Q: The target is the HicB-like antitoxin of toxin-antitoxin system domain-containing protein.

Target sequence: MRYPAHYIYPVVVEKADDDGIGMYFPDFPGTAILAADITDGIKRAKEMLIDILLDLEEQGKDVPKPSDPTGIDLLDPSDRIVFIEVFMPPYRDEDANKTVTKNCTLPKWLRDAGEAAGLNFSQLLQYAIKQQLGLTDKH

Starting minibinder: MSVEFVVKRLRRLLRELKEREPGVDADFEREFRRFIEAFASGDPGRFERALAEVRRKFSGIFGRNLYRALDDLREEFLKLNQ

In silico complex, binder last:
Amino acid sequence: MRYPAHYIYPVVVEKADDDGIGMYFPDFPGTAILAADITDGIKRAKEMLIDILLDLEEQGKDVPKPSDPTGIDLLDPSDRIVFIEVFMPPYRDEDANKTVTKNCTLPKWLRDAGEAAGLNFSQLLQYAIKQQLGLTDKH
Amino acid sequence: MSVEFVVKRLRRLLRELKEREPGVDADFEREFRRFIEAFASGDPGRFERALAEVRRKFSGIFGRNLYRALDDLREEFLKLNQ
Repeated sequence: MRYPAHYIYPVVVEKADDDGIGMYFPDFPGTAILAADITDGIKRAKEMLIDILLDLEEQGKDVPKPSDPTGIDLLDPSDRIVFIEVFMPPYRDEDANKTVTKNCTLPKWLRDAGEAAGLNFSQLLQYAIKQQLGLTDKH
Repeated sequence: MSVEFVVKRLRRLLRELKEREPGVDADFEREFRRFIEAFASGDPGRFERALAEVRRKFSGIFGRNLYRALDDLREEFLKLNQ
């Protein structure tokens, strides 16, 4: 294993006059994110970080060490630093992305209600797992 | 967010690209500055032409992340000028 499973990097958050924000990674110059709010911004930042790391890993390049937050020059006193963590294995390996079966047990009333409503249990389970793990979709 | 906020960020982005990307030359800088001006103008035709020129002239310089940033900027332009 040449590359770790987890990465954490600081991102500078710049607040606009409204709810909108800008973000950039000091450790990855040339990055720029515009987002409607902080929730959207964190999602976009995770997606961008995953893509940057995949590109570096595919090229066999060294990944820069995360900057110490105390050494990051902020351009405005209102700027803030947020840490973005990503878990890389789901994005690296096509074998890791293969669909597999997992058998689950549900209370009868819940299974019956879900079936009557036409719910897709596999999609609901995937969504719930991703939410619990803080994972974001790639494009 | 305001036009001024976005323009300030685009100028910072250009500065970082000039410092860190080996393919950034005077032609790229000129077209990127035209792109910033087109964004600020609010004119959809001017903006789309300038965006296309940045993408066309420098396709070998942009990684996936820079193209994504340009797509986000296009979305913001549309919101600002509805």

A: All structures and binding effects here are computed predictions, not measurements.

Q: Binder L73, in helix 4, rests against target L34. Before I put L73->V on the order sheet, does it hurt binding?

A: No, predicted binding improves greatly, and this mutant becomes the baseline. V73 only grazes target L34, while binder R64 gains contacts with target D51, L54 and D55. The smaller side chain may let the helix settle better.

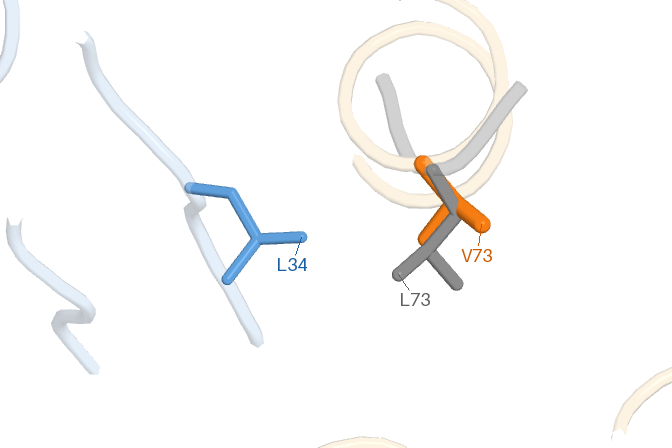
L73->V beside target L34, with the old side chain gray, the new one orange and the target blue. In every panel, a dashed line is a polar contact in that particular model; the text counts only contacts that most of the models share.

Q: Binder D72 forms a salt bridge with target R44, touches target L34 and hydrogen-bonds to its backbone. How does D72->M change binding?

A: Predicted binding stays about level, so the baseline keeps D72. Methionine lies against target I33, L34 and R44, and this packing may offset the lost polar bonds.

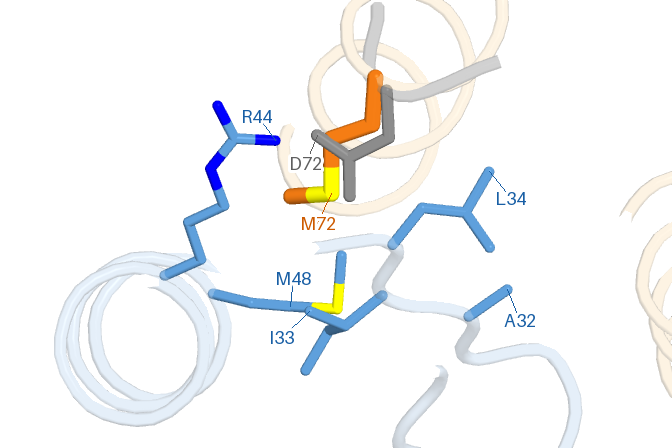
D72->M with target I33, L34 and R44.

Q: Binder L17 touches target G30, while binder D72 and E75 pair with target R44. Is L17->N/D72->V/E75->L likely to strengthen binding?

A: No, it is predicted to weaken it sharply. N17 hydrogen-bonds to target G30 and V72 meets target L34 and A35, but the new leucine finds no lasting partner. Losing both salt bridges may matter, though no substitution is isolated.

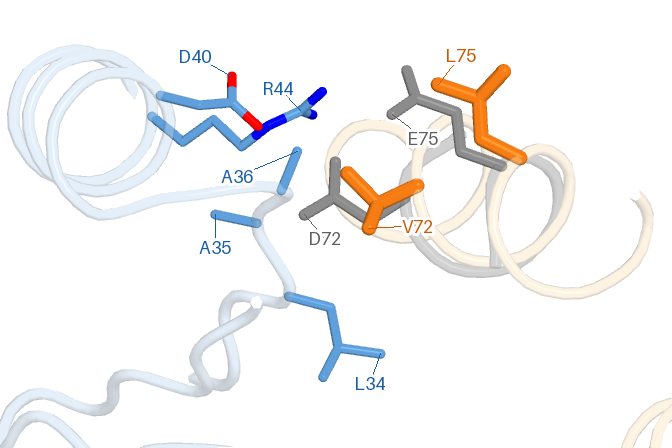
D72->V/E75->L near target L34, A35 and R44, with the old binder laid onto the new pose.

Q: Binder R9 pairs with target E14, binder N65 touches target M48 and I52, and binder A50 has no stable contact. Does R9->L/A50->L/N65->A hurt?

A: No, it is essentially neutral in the model, and the baseline stands. L9 reaches target A32 and L34, A65 keeps only target I52, and L50 stays unengaged. New hydrophobic packing may balance the losses.

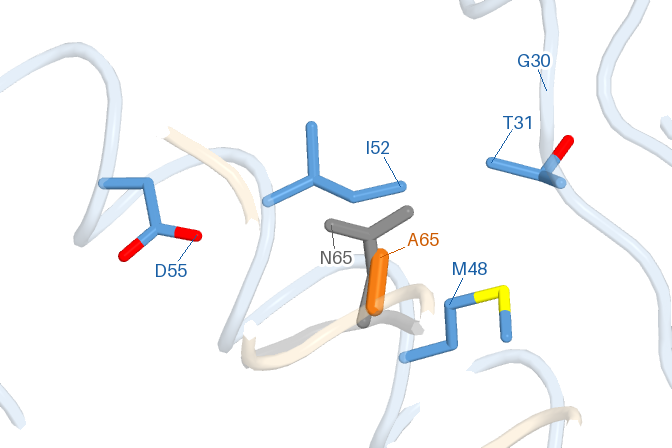
N65->A with target M48 and I52.

Q: Binder M1 lies against target G20 and L34, and its backbone hydrogen-bonds to target D18. What does M1->Q do?

A: It erodes predicted binding severely. The mutant cannot be placed reliably, so its contacts are unknown. Polar glutamine may be a poor replacement for methionine beside the target's leucine.

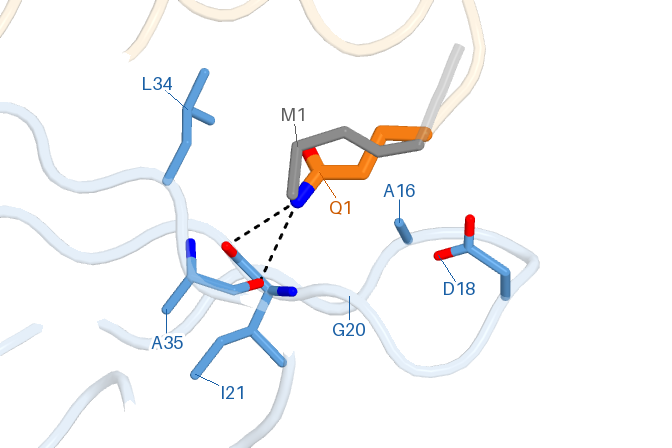
M1->Q with target D18, G20 and L34.

Q: Binder R12, in helix 1, pairs with target E14 and leans on target Y24. Is R12->L likely to help?

A: No, predicted binding weakens. L12 touches target L75 instead, which apparently cannot replace the salt bridge and the contact with the aromatic ring.

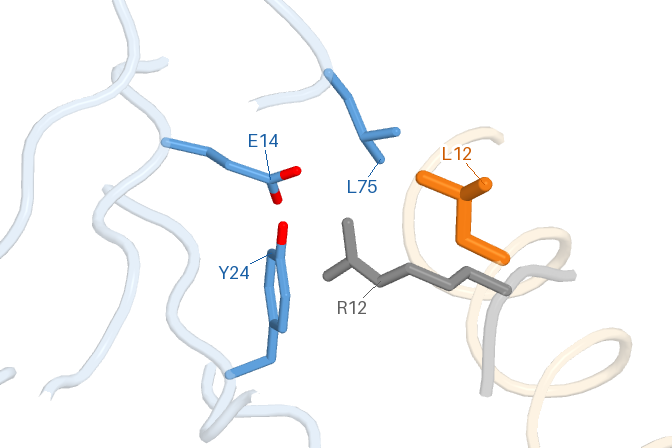
R12->L with target E14, Y24 and L75.

Q: Binder E16 touches target P29 and hydrogen-bonds to the backbone of target G30. Before I order E16->Q, does it hurt?

A: Yes, predicted binding suffers. Q16 only brushes target Y24, P29, G30 and T31. The two side chains are similar in size, so the lost hydrogen bond is a plausible cause.

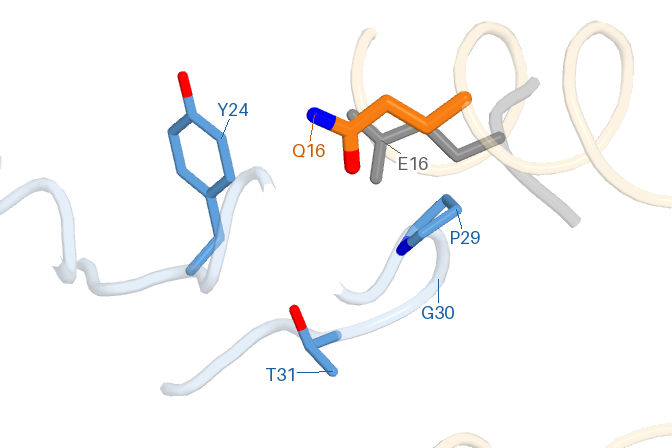
E16->Q with target Y24, P29, G30 and T31.

Q: Binder L13 covers target G30, T31 and A32, binder R20 touches target P29, and binder D72 engages target L34 and R44. Briefly, how does L13->H/R20->V/D72->I change binding?

A: Modelled binding drops steeply. H13 hydrogen-bonds to target G30 but loses T31, V20 retains target P29, and I72 touches target L34 and R44 without polar bonds. Burying histidine or removing charges could be responsible.

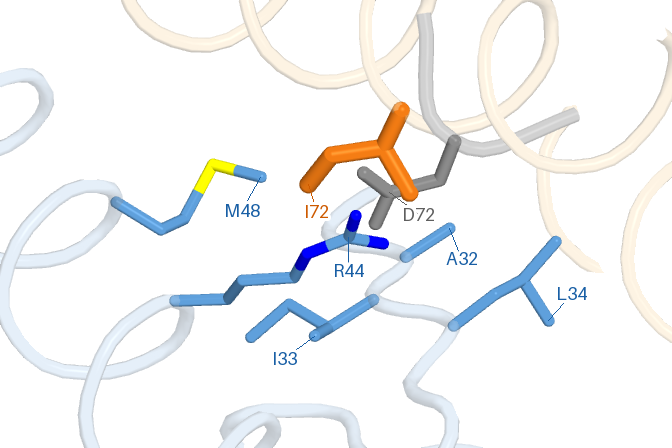
D72->I with target L34 and R44.

Q: Binder F5 spans target E14, K15, A16, I21 and G22. Binder E16 meets target P29 and G30, and binder R64 pairs with target D55 and E58. Is F5->H/E16->D/R64->M likely to strengthen binding?

A: No, the prediction is far weaker, and the pose shifts. H5 loses target I21 and G22, D16 keeps only the bond to target G30, and M64 moves to target Q123. Lost packing and lost salt bridges may both contribute.

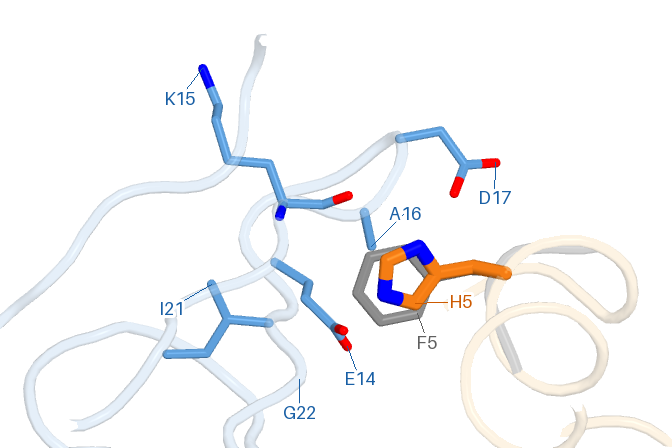
F5->H near target E14, A16, I21 and G22, with the old binder laid onto the new pose.

Q: Binder E16 meets target P29 and G30, binder A69 touches target A32, and binder E75 pairs with target R44. Would E16->T/A69->E/E75->G hurt?

A: Yes, predicted binding suffers badly. T16 preserves the old contacts, E69 meets target T31, A32 and M48, and G75 loses the salt bridge. A partly buried carboxylate or a helix-loosening glycine might add to the cost.

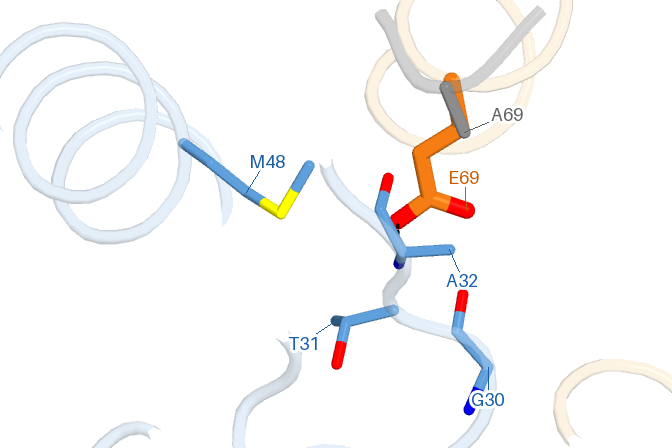
A69->E with target T31, A32 and M48.

Q: Binder R9 forms a salt bridge with target E14. How does R9->K affect binding?

A: It erodes predicted binding. K9 keeps that bridge and also touches target L34, so the contacts do not explain the decline.

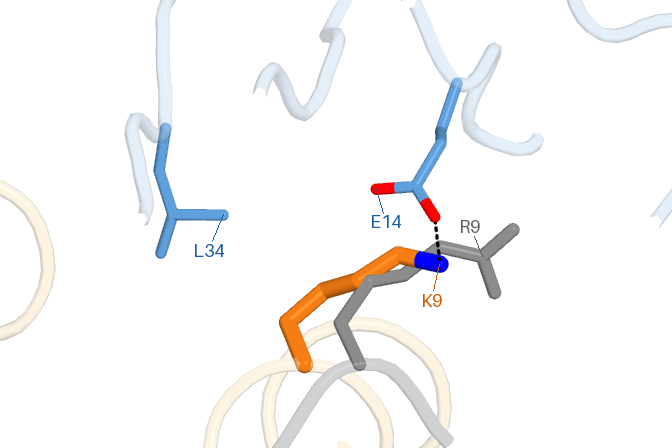
R9->K with target E14 and L34.

Q: Binder R12 engages target E14 and Y24, binder R64 pairs with target D55 and E58, and binder A69 touches target A32. Is R12->K/R64->Y/A69->K likely to help?

A: No, predicted binding is much weaker, with no dependable pose to inspect. Tyrosine cannot form arginine's salt bridges, and lysine may crowd position 69, but either explanation is conjecture.

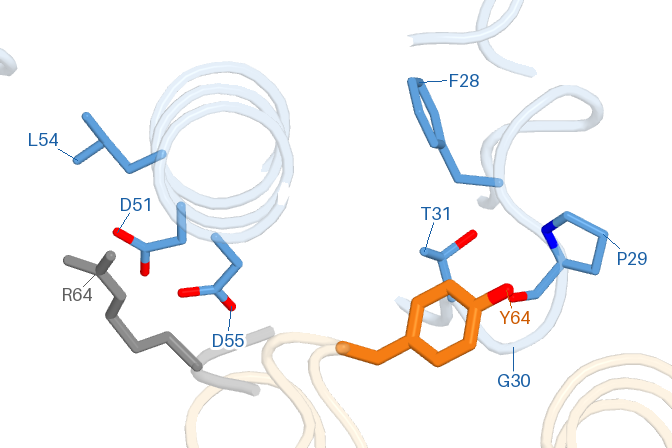
R64->Y near target D51, L54 and D55, with the mutant laid onto the baseline's pose.

Q: Binder R9 pairs with target E14, binder G63 grazes target D55, and binder D72 engages target L34 and R44. Before I order R9->V/G63->K/D72->M, does it hurt?

A: No, it is actually predicted to help, and all three substitutions enter the baseline. V9 meets target L34, M72 covers target I33, L34 and R44, and K63 scarcely reaches target D55. In the binder's loop, I61 gains target Q59 and K61, and F62 gains target L56. Broader hydrophobic packing may explain the gain. D72->M was neutral alone, and the other two are not isolated.

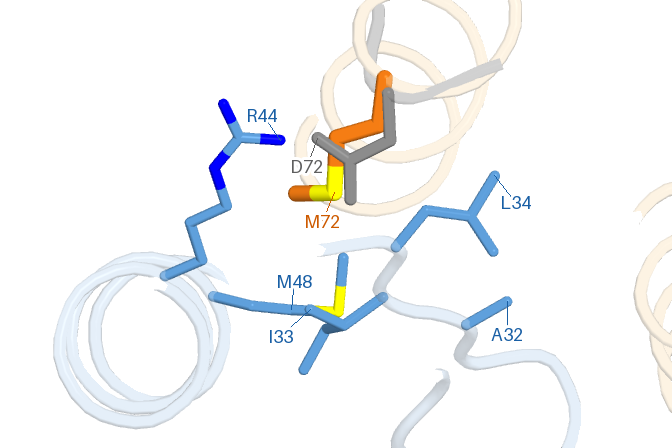
D72->M with target I33, L34 and R44.

Q: Binder R12 now rests on target Y24, binder K63 grazes target D55, and binder E76 touches target L34. How does R12->M/K63->R/E76->V change binding?

A: Computed binding falls. M12 trades target Y24 for L75, R63 holds no contact, and V76 stays on target L34. The resemblance to R12->L suggests that position 12 contributes.

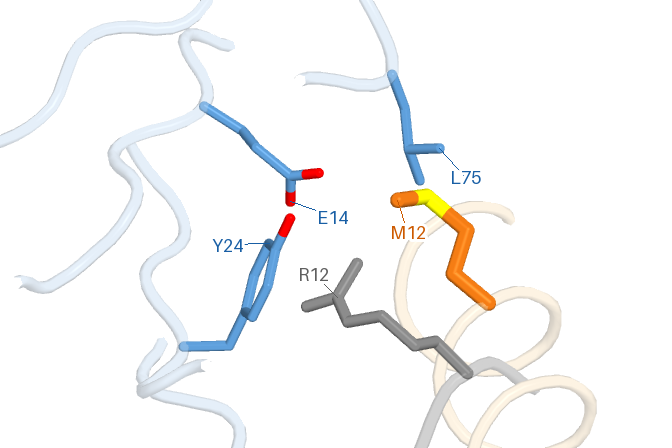
R12->M with target E14, Y24 and L75.

Q: Binder M1 touches target G20 and L34, while binder L13 and E16 cover target P29 through A32. Is M1->R/L13->Q/E16->Y likely to strengthen binding?

A: No, a large loss is predicted. R1, Q13 and Y16 hydrogen-bond to the target backbone at A35, T31 and P26, respectively, but binder positions 1 and 72 leave target L34. The new bonds seem not to repay the lost hydrophobic packing.

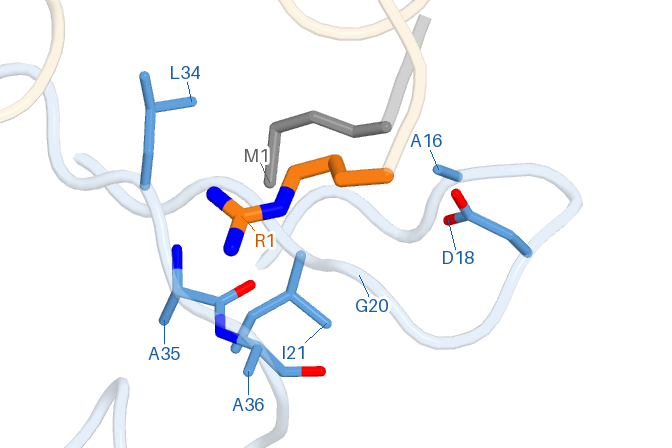
M1->R with target D18, G20, L34 and A35.

Q: Binder N65 sits against target M48 and I52. Does N65->L hurt?

A: Yes, modelled binding suffers. L65 retains only target I52, and binder I61 loses target Q59 and K61. Leucine's shape may fit poorly despite the hydrophobic neighbors.

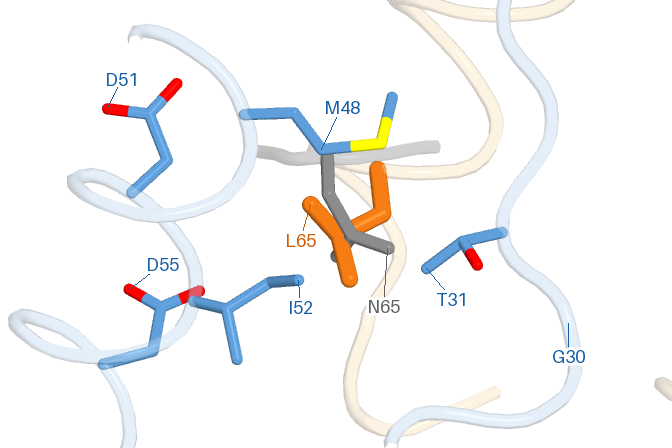
N65->L with target M48 and I52.

Q: Binder F5 spans target E14 to A16, I21 and G22. Binder V9 touches target L34, and binder M72 covers target I33, L34 and R44. What does F5->L/V9->A/M72->L do?

A: It lowers predicted binding. L5 reaches just target A16, G20 and I21, while A9 and L72 merely skim the surface. These side chains probably fill the interface less well, though their effects cannot be separated.

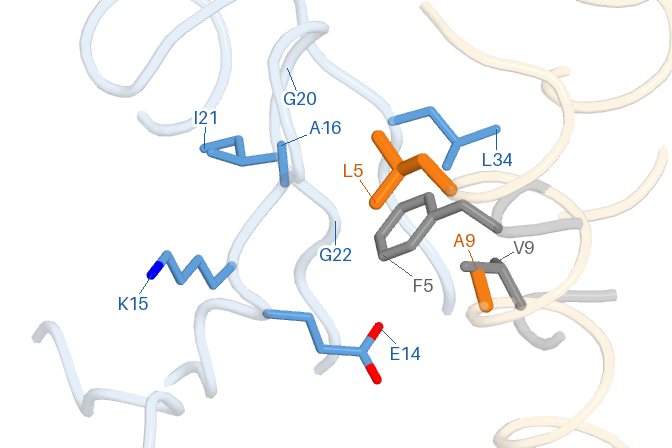
F5->L/V9->A with target E14, A16, I21 and L34.

Q: Which design ranks highest overall?

A: The one carrying R9->V/G63->K/D72->M/L73->V. It is predicted to bind far better than the start, and its interface is modelled with confidence.

Its sequence: MSVEFVVKVLRRLLRELKEREPGVDADFEREFRRFIEAFASGDPGRFERALAEVRRKFSGIFKRNLYRALDMVREEFLKLNQ

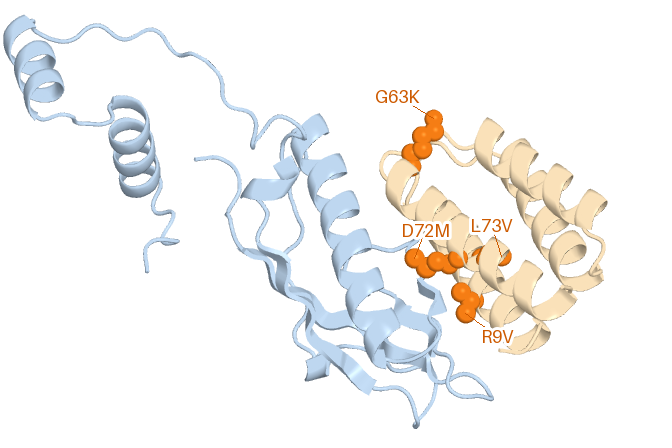
The whole complex, with the target pale blue, the binder pale orange and the side chains that differ from the start as orange spheres.

Q: What does this target want from a binder?

A: The predictions favor well-fitted hydrophobic side chains around target L34, from binder M1, V6, V9 and M72, although aspartate does about as well at 72. Valine in place of leucine at 73 gives the clearest individual gain. They also favor aromatic F5 across the target's strands, with binder L13 and E16 packing and hydrogen-bonding along the target loop around G30.

Elsewhere they favor binder R12 against target Y24, binder R64 and R68 facing the target's acidic helix at E47, D51, D55 and E58, and binder E75 opposite target R44. Support for binder positions 5, 13, 64 and 75 comes from combined substitutions, and for 6 and 68 from contacts alone.

On the binder, the predictions argue against glutamine at 1 or 16, lysine at 9, and leucine at 12 or 65. Less certainly, they disfavor polar residues at 13 and long charged ones in place of the small A69.